The starting design is a 72-residue minibinder that lays its first strand along a strand of the target, a biotin-requiring enzyme from Bacillaceae (possibly just one domain of it).

Target: MSSYRTVQSEYQGKVEKVFVNRGGFVHEWEPLFSIKTAHGSVKKVEISSCGIVEKVNVRTGDIVVADMTLAILKEDQLPSGSD

Starting binder: PRRFARGEAIALIRFDDDGEIRVYLANPTLEELELSPTAQAELRAARDEYMPTDDYAGMFEAASEILERDQQ

Computed backbone of the complex, before any changes:
């Protein structure tokens, strides 16, 4: 029933914002993090599924390499319908 | 405590408010590295060199070199 999904950044950069906490629910296409690149662009990290945050690996101010796992989601189906 | 091994790749560097720097490997979950006082001082110097201009690649490269030396 449940499956785990990793949330990764495409870019090396500094974590500017963390929008999620362990135990929180994430809807489809909600931003989970924003990452500032060396060129000054801020990139939103989003995922196409929903679920409960199992683990958050990063905090504001951390620098991360590209493709690092920023969070792990436990994908659960919501009860029928949206909240 | 876990020491850095040659050939491992640093994935995350954390800059704590008290000035302490923490370094992590990526492997589905983070693994924090034990740092000597010398490595900590060198990392602070690297922070001061690279972070003001957002040179994240330089910071990661410097951290890797520092930790490779620290493992003896």
């Amino acid at each position: 029933m449940s499956s785990y999904r990793t949330v990764q950044s495409e870019y090396q950069g500094k974590v500017e914002k963390v929008f999620v906490n362990r135990g929180g629910f994430v809807h489809e296409w909600e931003p989970l993090f924003s990452i500032k690149t060396a060129h000054g662009s801020v990139k939103k990290v989003e995922i196409s599924s929903c679920g409960i945050v199992e683990k958050v690996n990063v905090r504001t101010g951390d620098i991360v390499v590209a493709d690092m796992t920023l969070a792990i989601l436990k994908e659960d189906q919501l009860p029928s319908g949206s909240d | 405590p876990r020491r850095f091994a040659r050939g491992e790749a640093i994935a995350l560097i954390r800059f704590d408010d008290d000035g302490e720097i923490r370094v992590y490997l990526a492997n589905p979950t983070l693994e924090e590295l034990e740092l000597s006082p010398t490595a900590q001082a060198e990392l602070r110097a690297a922070r001061d060199e690279y972070m003001p201009t957002d040179d994240y690649a330089g910071m990661f490269e410097a951290a890797s070199e520092i930790l490779e030396r620290d493992q003896q």

Binder Ala11 and Ile13 form backbone hydrogen bonds with target Val65 and Ile63. Side chains from the binder's strand and two helices gather around target Ile63, with salt bridges to either side. All structures and outcomes here are computed, and none has been checked by experiment. Each variant swaps binder residues in the incumbent, the best design so far.

## Variant 1: Ile13Glu

Ile13 pairs with the backbone of target Ile63 and also rests against that residue. Which way does Ile13Glu shift affinity?

Result: Sharply downward, by prediction. No reliable bound arrangement emerges, probably because a carboxylate is costly to bury beside a hydrophobic side chain.

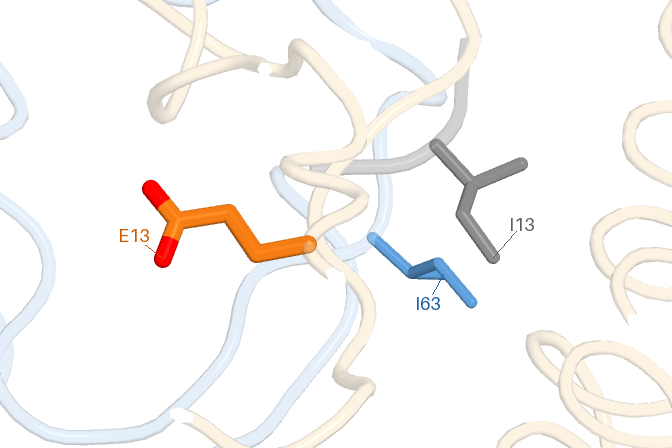
Ile13Glu overlaid on the earlier pose beside target Ile63, with the old side chain gray, the new one orange and the target blue. Dashes in these pictures mark polar contacts in a single prediction; some don't hold up in repeat predictions, and the text doesn't count them.

## Variant 2: Ala11Val + Phe15Lys + Met59Ser

Ala11 pairs with target Val65 and touches Met68, while Phe15 and Met59 both meet target Ile63. Is this trio deleterious to binding?

Result: Yes, it is predicted to be severely deleterious. The binder has no dependable placement. Two polar replacements may strip the cover from target Ile63, though valine could contribute too.

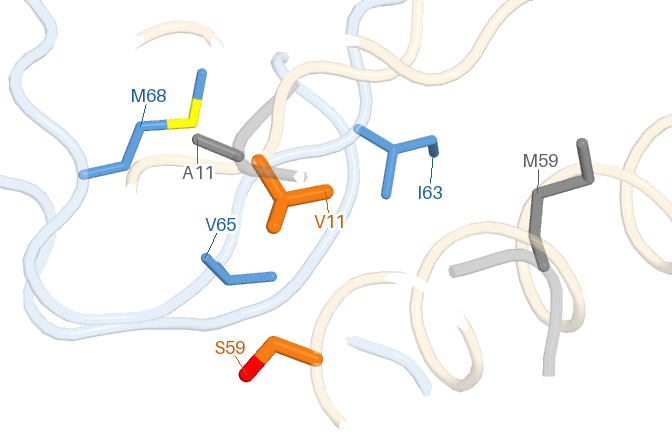
Ala11Val and Met59Ser with target Ile63, Val65 and Met68.

## Variant 3: Arg14His + Pro28Leu + Tyr56Lys

Arg14 forms a salt bridge with target Asp62 and a hydrogen bond to the Asn57 backbone. Pro28 grazes target Asn57, Thr69 and Ile72, and Tyr56 lies across target Gln12 to Lys14, Thr37, Ala38 and Ile63. Does binding survive these swaps intact?

Result: No, modelled binding weakens greatly. The pose is too uncertain to read, but losing both the arginine and the aromatic ring is a plausible cause.

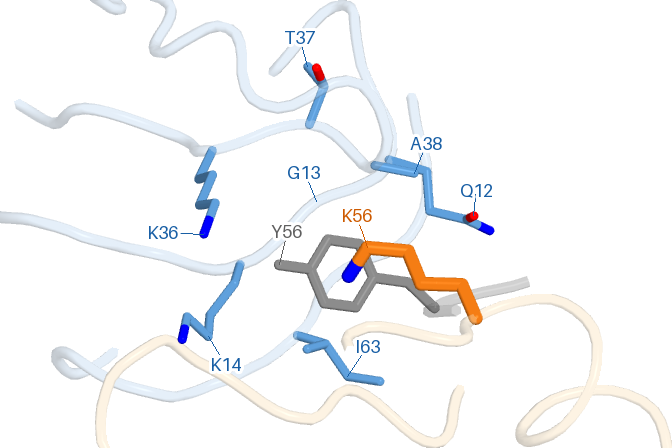
Tyr56Lys overlaid on the earlier pose, near target Gln12, Lys14, Lys36 and Ile63.

## Variant 4: Ile13Arg + Arg14Met + Phe60Leu

Ile13 holds target Ile63, Arg14 bridges to target Asp62, and Phe60 covers target Gln12 and Ile63 to Val65. Is this combination an upgrade?

Result: No, it is a large predicted downgrade. Arg13 takes over the salt bridge, Met14 only brushes target Ile63, and Leu60 loses target Val64. Binder Leu12 now pairs with target Ile63 and Ala11 loses its backbone bond, suggesting that the strand has slipped out of register.

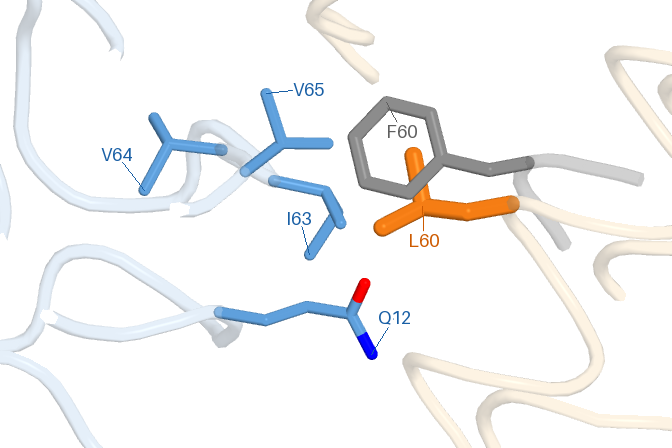
Phe60Leu with target Gln12, Ile63, Val64 and Val65.

## Variant 5: Met51Phe

Met51, in the first helix, leans on target Ile63. What happens to binding with Met51Phe?

Result: Predicted binding decreases. Phe51 keeps that contact, but binder Tyr56 loses target Gln12 and Ala38. A rigid ring may fit less comfortably than flexible methionine, outweighing a new salt bridge from binder Asp16 to target Arg59.

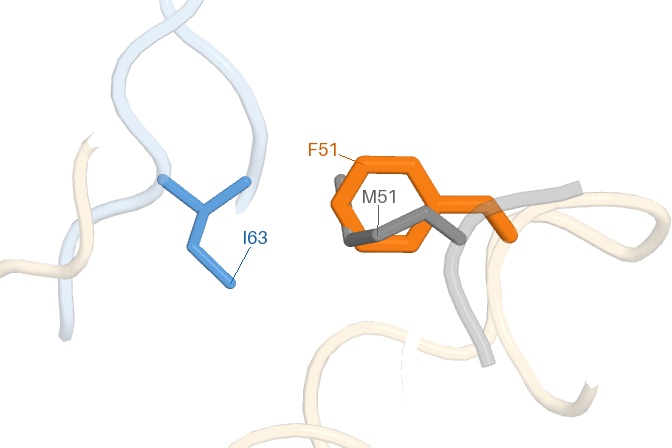
Met51Phe beside target Ile63.

## Variant 6: Arg14Tyr + Pro28Glu + Tyr56Trp

Arg14 engages target Asp62, Pro28 sits at the rim, and Tyr56 covers the patch around target Gly13. Which way do these swaps move affinity?

Result: Downward, with a steep drop expected. No convincing complex forms in the model, so the lost salt bridge, added acid and larger ring all remain suspects.

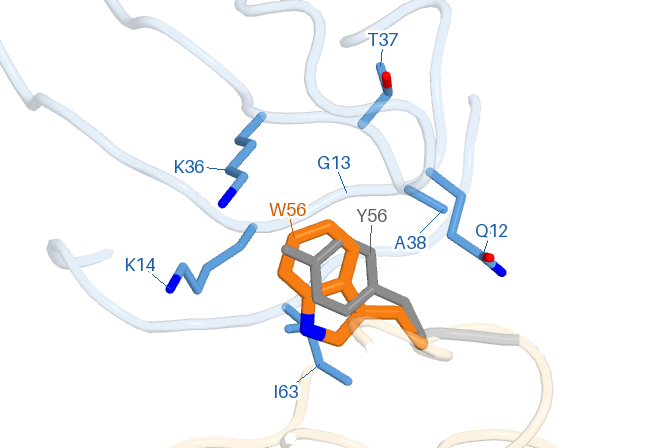
Tyr56Trp overlaid on the earlier pose, near target Gly13, Thr37, Ala38 and Ile63.

## Variant 7: Met51Tyr

Met51 belongs to the cluster around target Ile63. Is Met51Tyr deleterious?

Result: Yes, according to the prediction. Tyr51 still meets target Ile63, but binder Phe15 no longer does, and Tyr56 again loses target Gln12 and Ala38. Both aromatic replacements seem to crowd their neighbours.

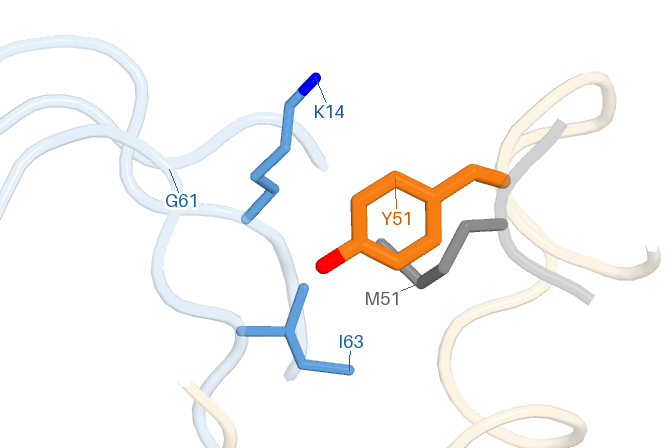
Met51Tyr with target Lys14, Gly61 and Ile63.

## Variant 8: Pro28Ala

Pro28 lies in a loop that skims target Asn57, Thr69 and Ile72. Does binding survive Pro28Ala intact?

Result: Yes, and it is predicted to improve, making this the incumbent. Ala28 makes no lasting contact, so contacts do not explain the gain. Removing proline's ring may let the loop settle more easily.

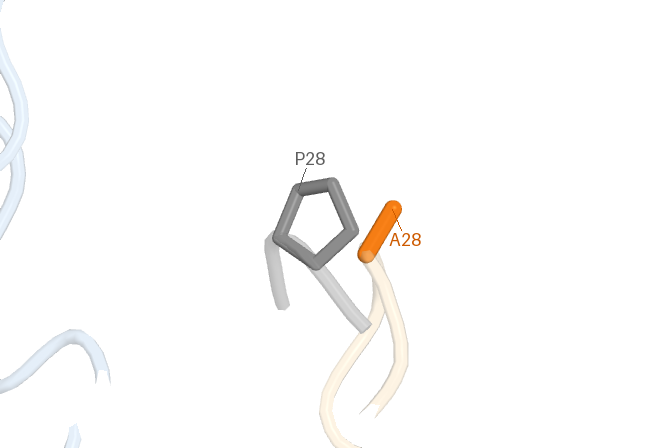
Pro28Ala, with no target residue near enough to draw.

## Variant 9: Ala11Gly + Ala26Lys + Tyr56Phe

Ala11 meets target Val65 and Met68, loop residue Ala26 has no regular partner, and Tyr56 covers the patch around target Gly13. Is this set an upgrade?

Result: Yes, a predicted upgrade, and all three swaps join Ala28 in the incumbent. Gly11 keeps the backbone bond, and Phe56 covers the patch, including target Gln12. Lys26 lies along target Val65, Asp67 and Met68 and hydrogen-bonds to the Ala66 backbone, while binder Ala28 gains a backbone bond to target Asn57. Better loop engagement may be the reason, but no swap is isolated.

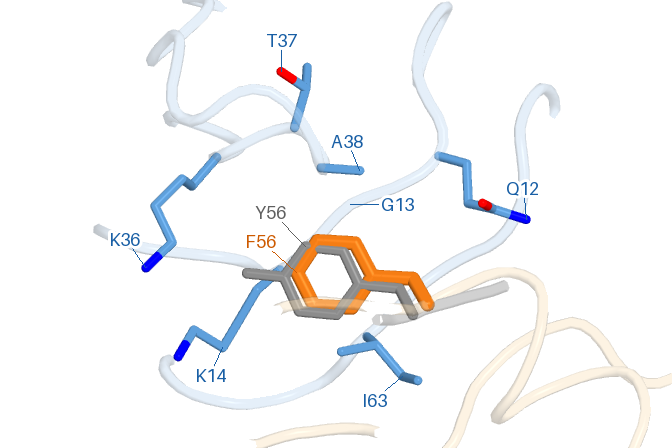
Tyr56Phe with target Gln12 to Lys14, Lys36 to Ala38, and Ile63.

## Variant 10: Gly11Met + Lys26Met + Asp54Glu

Gly11 pairs with target Val65, Lys26 bonds to target Ala66, and Asp54 forms a salt bridge with target Lys36. What happens when all three change?

Result: Computed binding falls sharply. Glu54 bridges to both target Lys14 and Lys36, but Met11 loses the strand pairing, Met26 shifts to target Met68 and Thr69, and binder Ala28 lets go. The lost hydrogen bonds probably outweigh the extra charge pair.

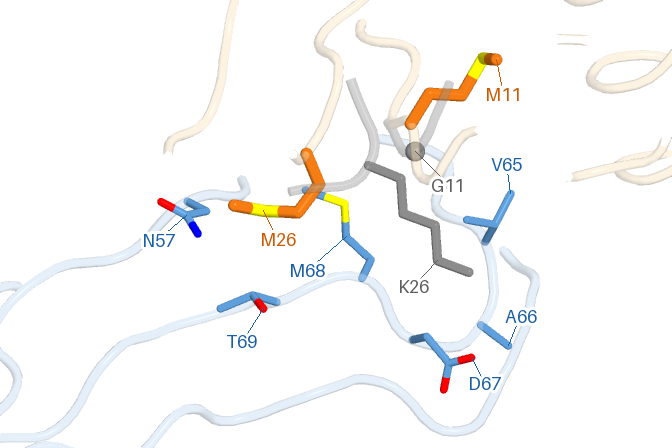
Lys26Met and Gly11Met with target Asn57 and Val65 to Thr69.

## Variant 11: Phe56Leu

Phe56 spans target Gln12 to Lys14, Thr37, Ala38 and Ile63. In which direction does Phe56Leu shift affinity?

Result: Neither; predicted affinity is about the same, and Phe56 stays. Leu56 retains target Gln12, Gly13 and Ile63, which may be the part of the patch that matters. Binder Asp54 switches from target Lys36 to Lys14.

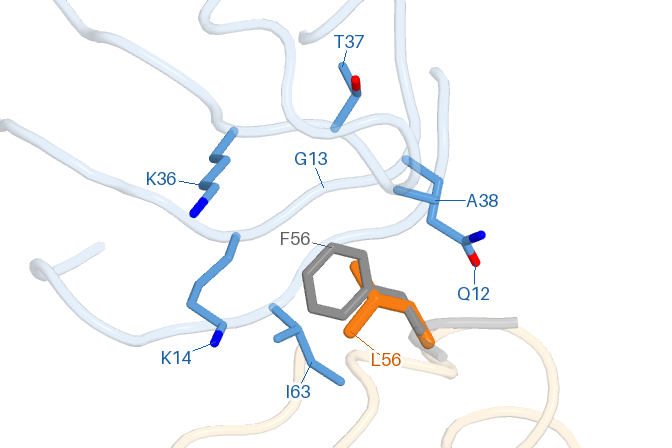
Phe56Leu with target Gln12 to Lys14, Lys36 to Ala38, and Ile63.

## Variant 12: Ile10Arg + Leu30Met + Phe60Met

Ile10 grazes target Val65, Leu30 touches target Asn57, and Phe60 covers target Gln12 and Ile63 to Val65. Are these swaps deleterious?

Result: Yes, strongly so in the model. Arg10 stays peripheral and Met30 adds target Met68, but Met60 keeps only target Ile63. Binder Ile13 and Ala28 also lose contacts. The missing ring is a likely, though unisolated, cause.

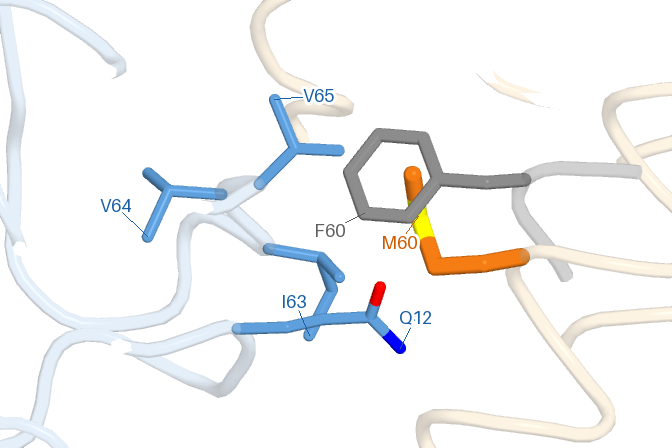
Phe60Met with target Gln12, Ile63, Val64 and Val65.

## Variant 13: Arg14Tyr

Arg14 bonds to target Asp62 and Asn57 but sits near the like charge of target Arg59. Is Arg14Tyr alone an upgrade?

Result: No, it is a predicted downgrade. Tyr14 rests on target Arg59 and Asp62 without the salt bridge or hydrogen bond. Those bonds appear to be worth more than relief from the repulsion.

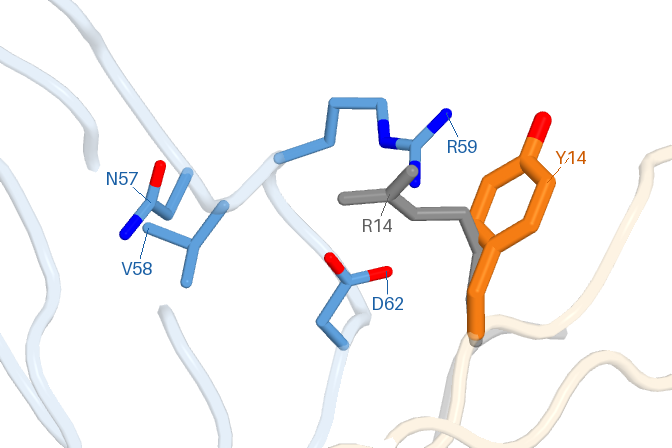
Arg14Tyr with target Asn57, Val58, Arg59 and Asp62.

## Variant 14: Thr29Trp

Loop residue Thr29 makes only glancing contact with target Lys55. What does Thr29Trp do to binding?

Result: Predicted binding stays roughly put, and the incumbent stands. Trp29 is just as marginal, so its extra surface probably goes unused.

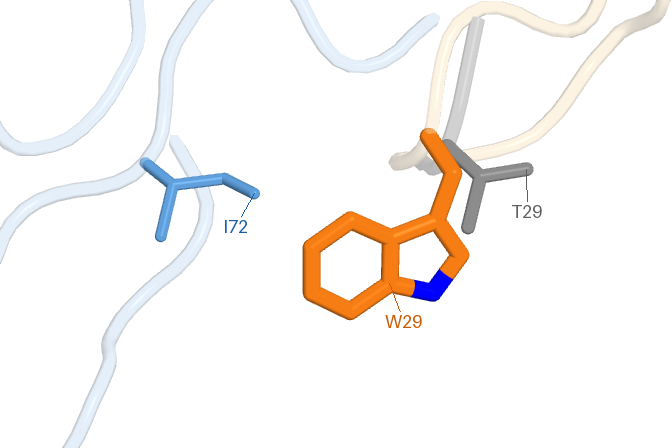
Thr29Trp near target Ile72.

## Variant 15: Phe56Tyr

Phe56 lies over the patch around target Gly13. Which way does restoring its hydroxyl move affinity?

Result: Neither way; little change is expected, and Phe56 stays. Tyrosine touches the same residues, suggesting that the gain in variant 9 comes from Gly11, Lys26 or both.

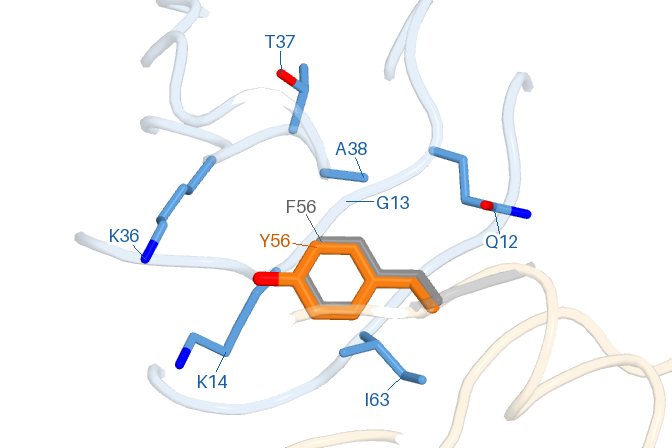
Phe56Tyr with target Gln12 to Lys14, Lys36 to Ala38, and Ile63.

## Variant 16: Ala57Thr

Ala57, in the second helix, hydrogen-bonds through its backbone to target Gln12. Is Ala57Thr deleterious?

Result: No, it is predicted to be about neutral, and Ala57 stays. Thr57 also bonds to target Gln12, so the larger side chain seems to add little.

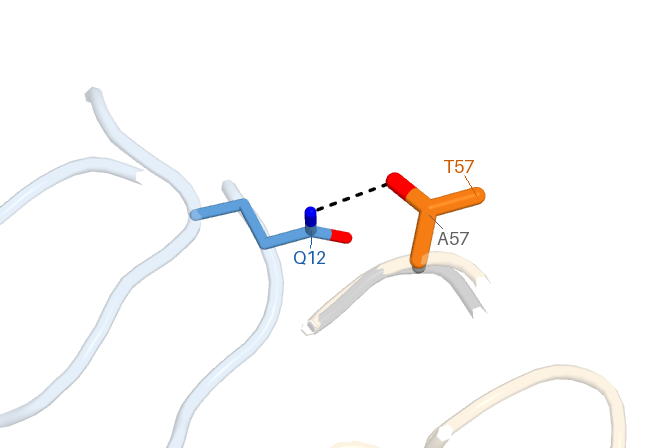
Ala57Thr beside target Gln12.

## What this target wants

The best design carries Ala11Gly + Ala26Lys + Pro28Ala + Tyr56Phe. Its interface is confidently modelled, and it is predicted to bind far better than the start.

Final binder: PRRFARGEAIGLIRFDDDGEIRVYLKNATLEELELSPTAQAELRAARDEYMPTDDFAGMFEAASEILERDQQ

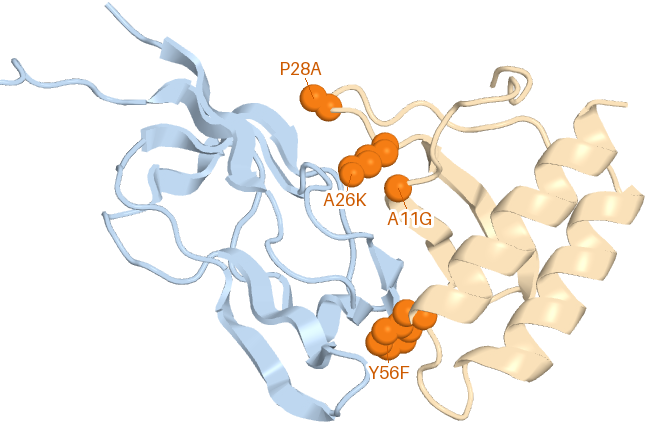
The final complex, with the target pale blue, the binder pale orange and side chains that differ from the start as orange spheres.

The predictions favor a binder strand paired in register through positions 11 and 13, with a small residue at 11. They also favor a hydrophobic collar around target Ile63, built from binder Ile13, Phe15, Met51, Phe56, Met59 and Phe60. Position 51 prefers methionine to either aromatic tried, while 56 accepts phenylalanine, tyrosine or leucine.

Around that core, they favor arginine at binder position 14, facing target Asp62, and alanine over proline at 28. Lysine at 26 looks useful alongside glycine at 11, whereas the larger residues tried at 29 and 57 bring no clear gain.

The predictions argue against putting charge into the collar or giving up Arg14's polar bonds. On the less direct evidence of combined swaps, it also looks best to avoid bulk at 11 and to keep the ring at 60.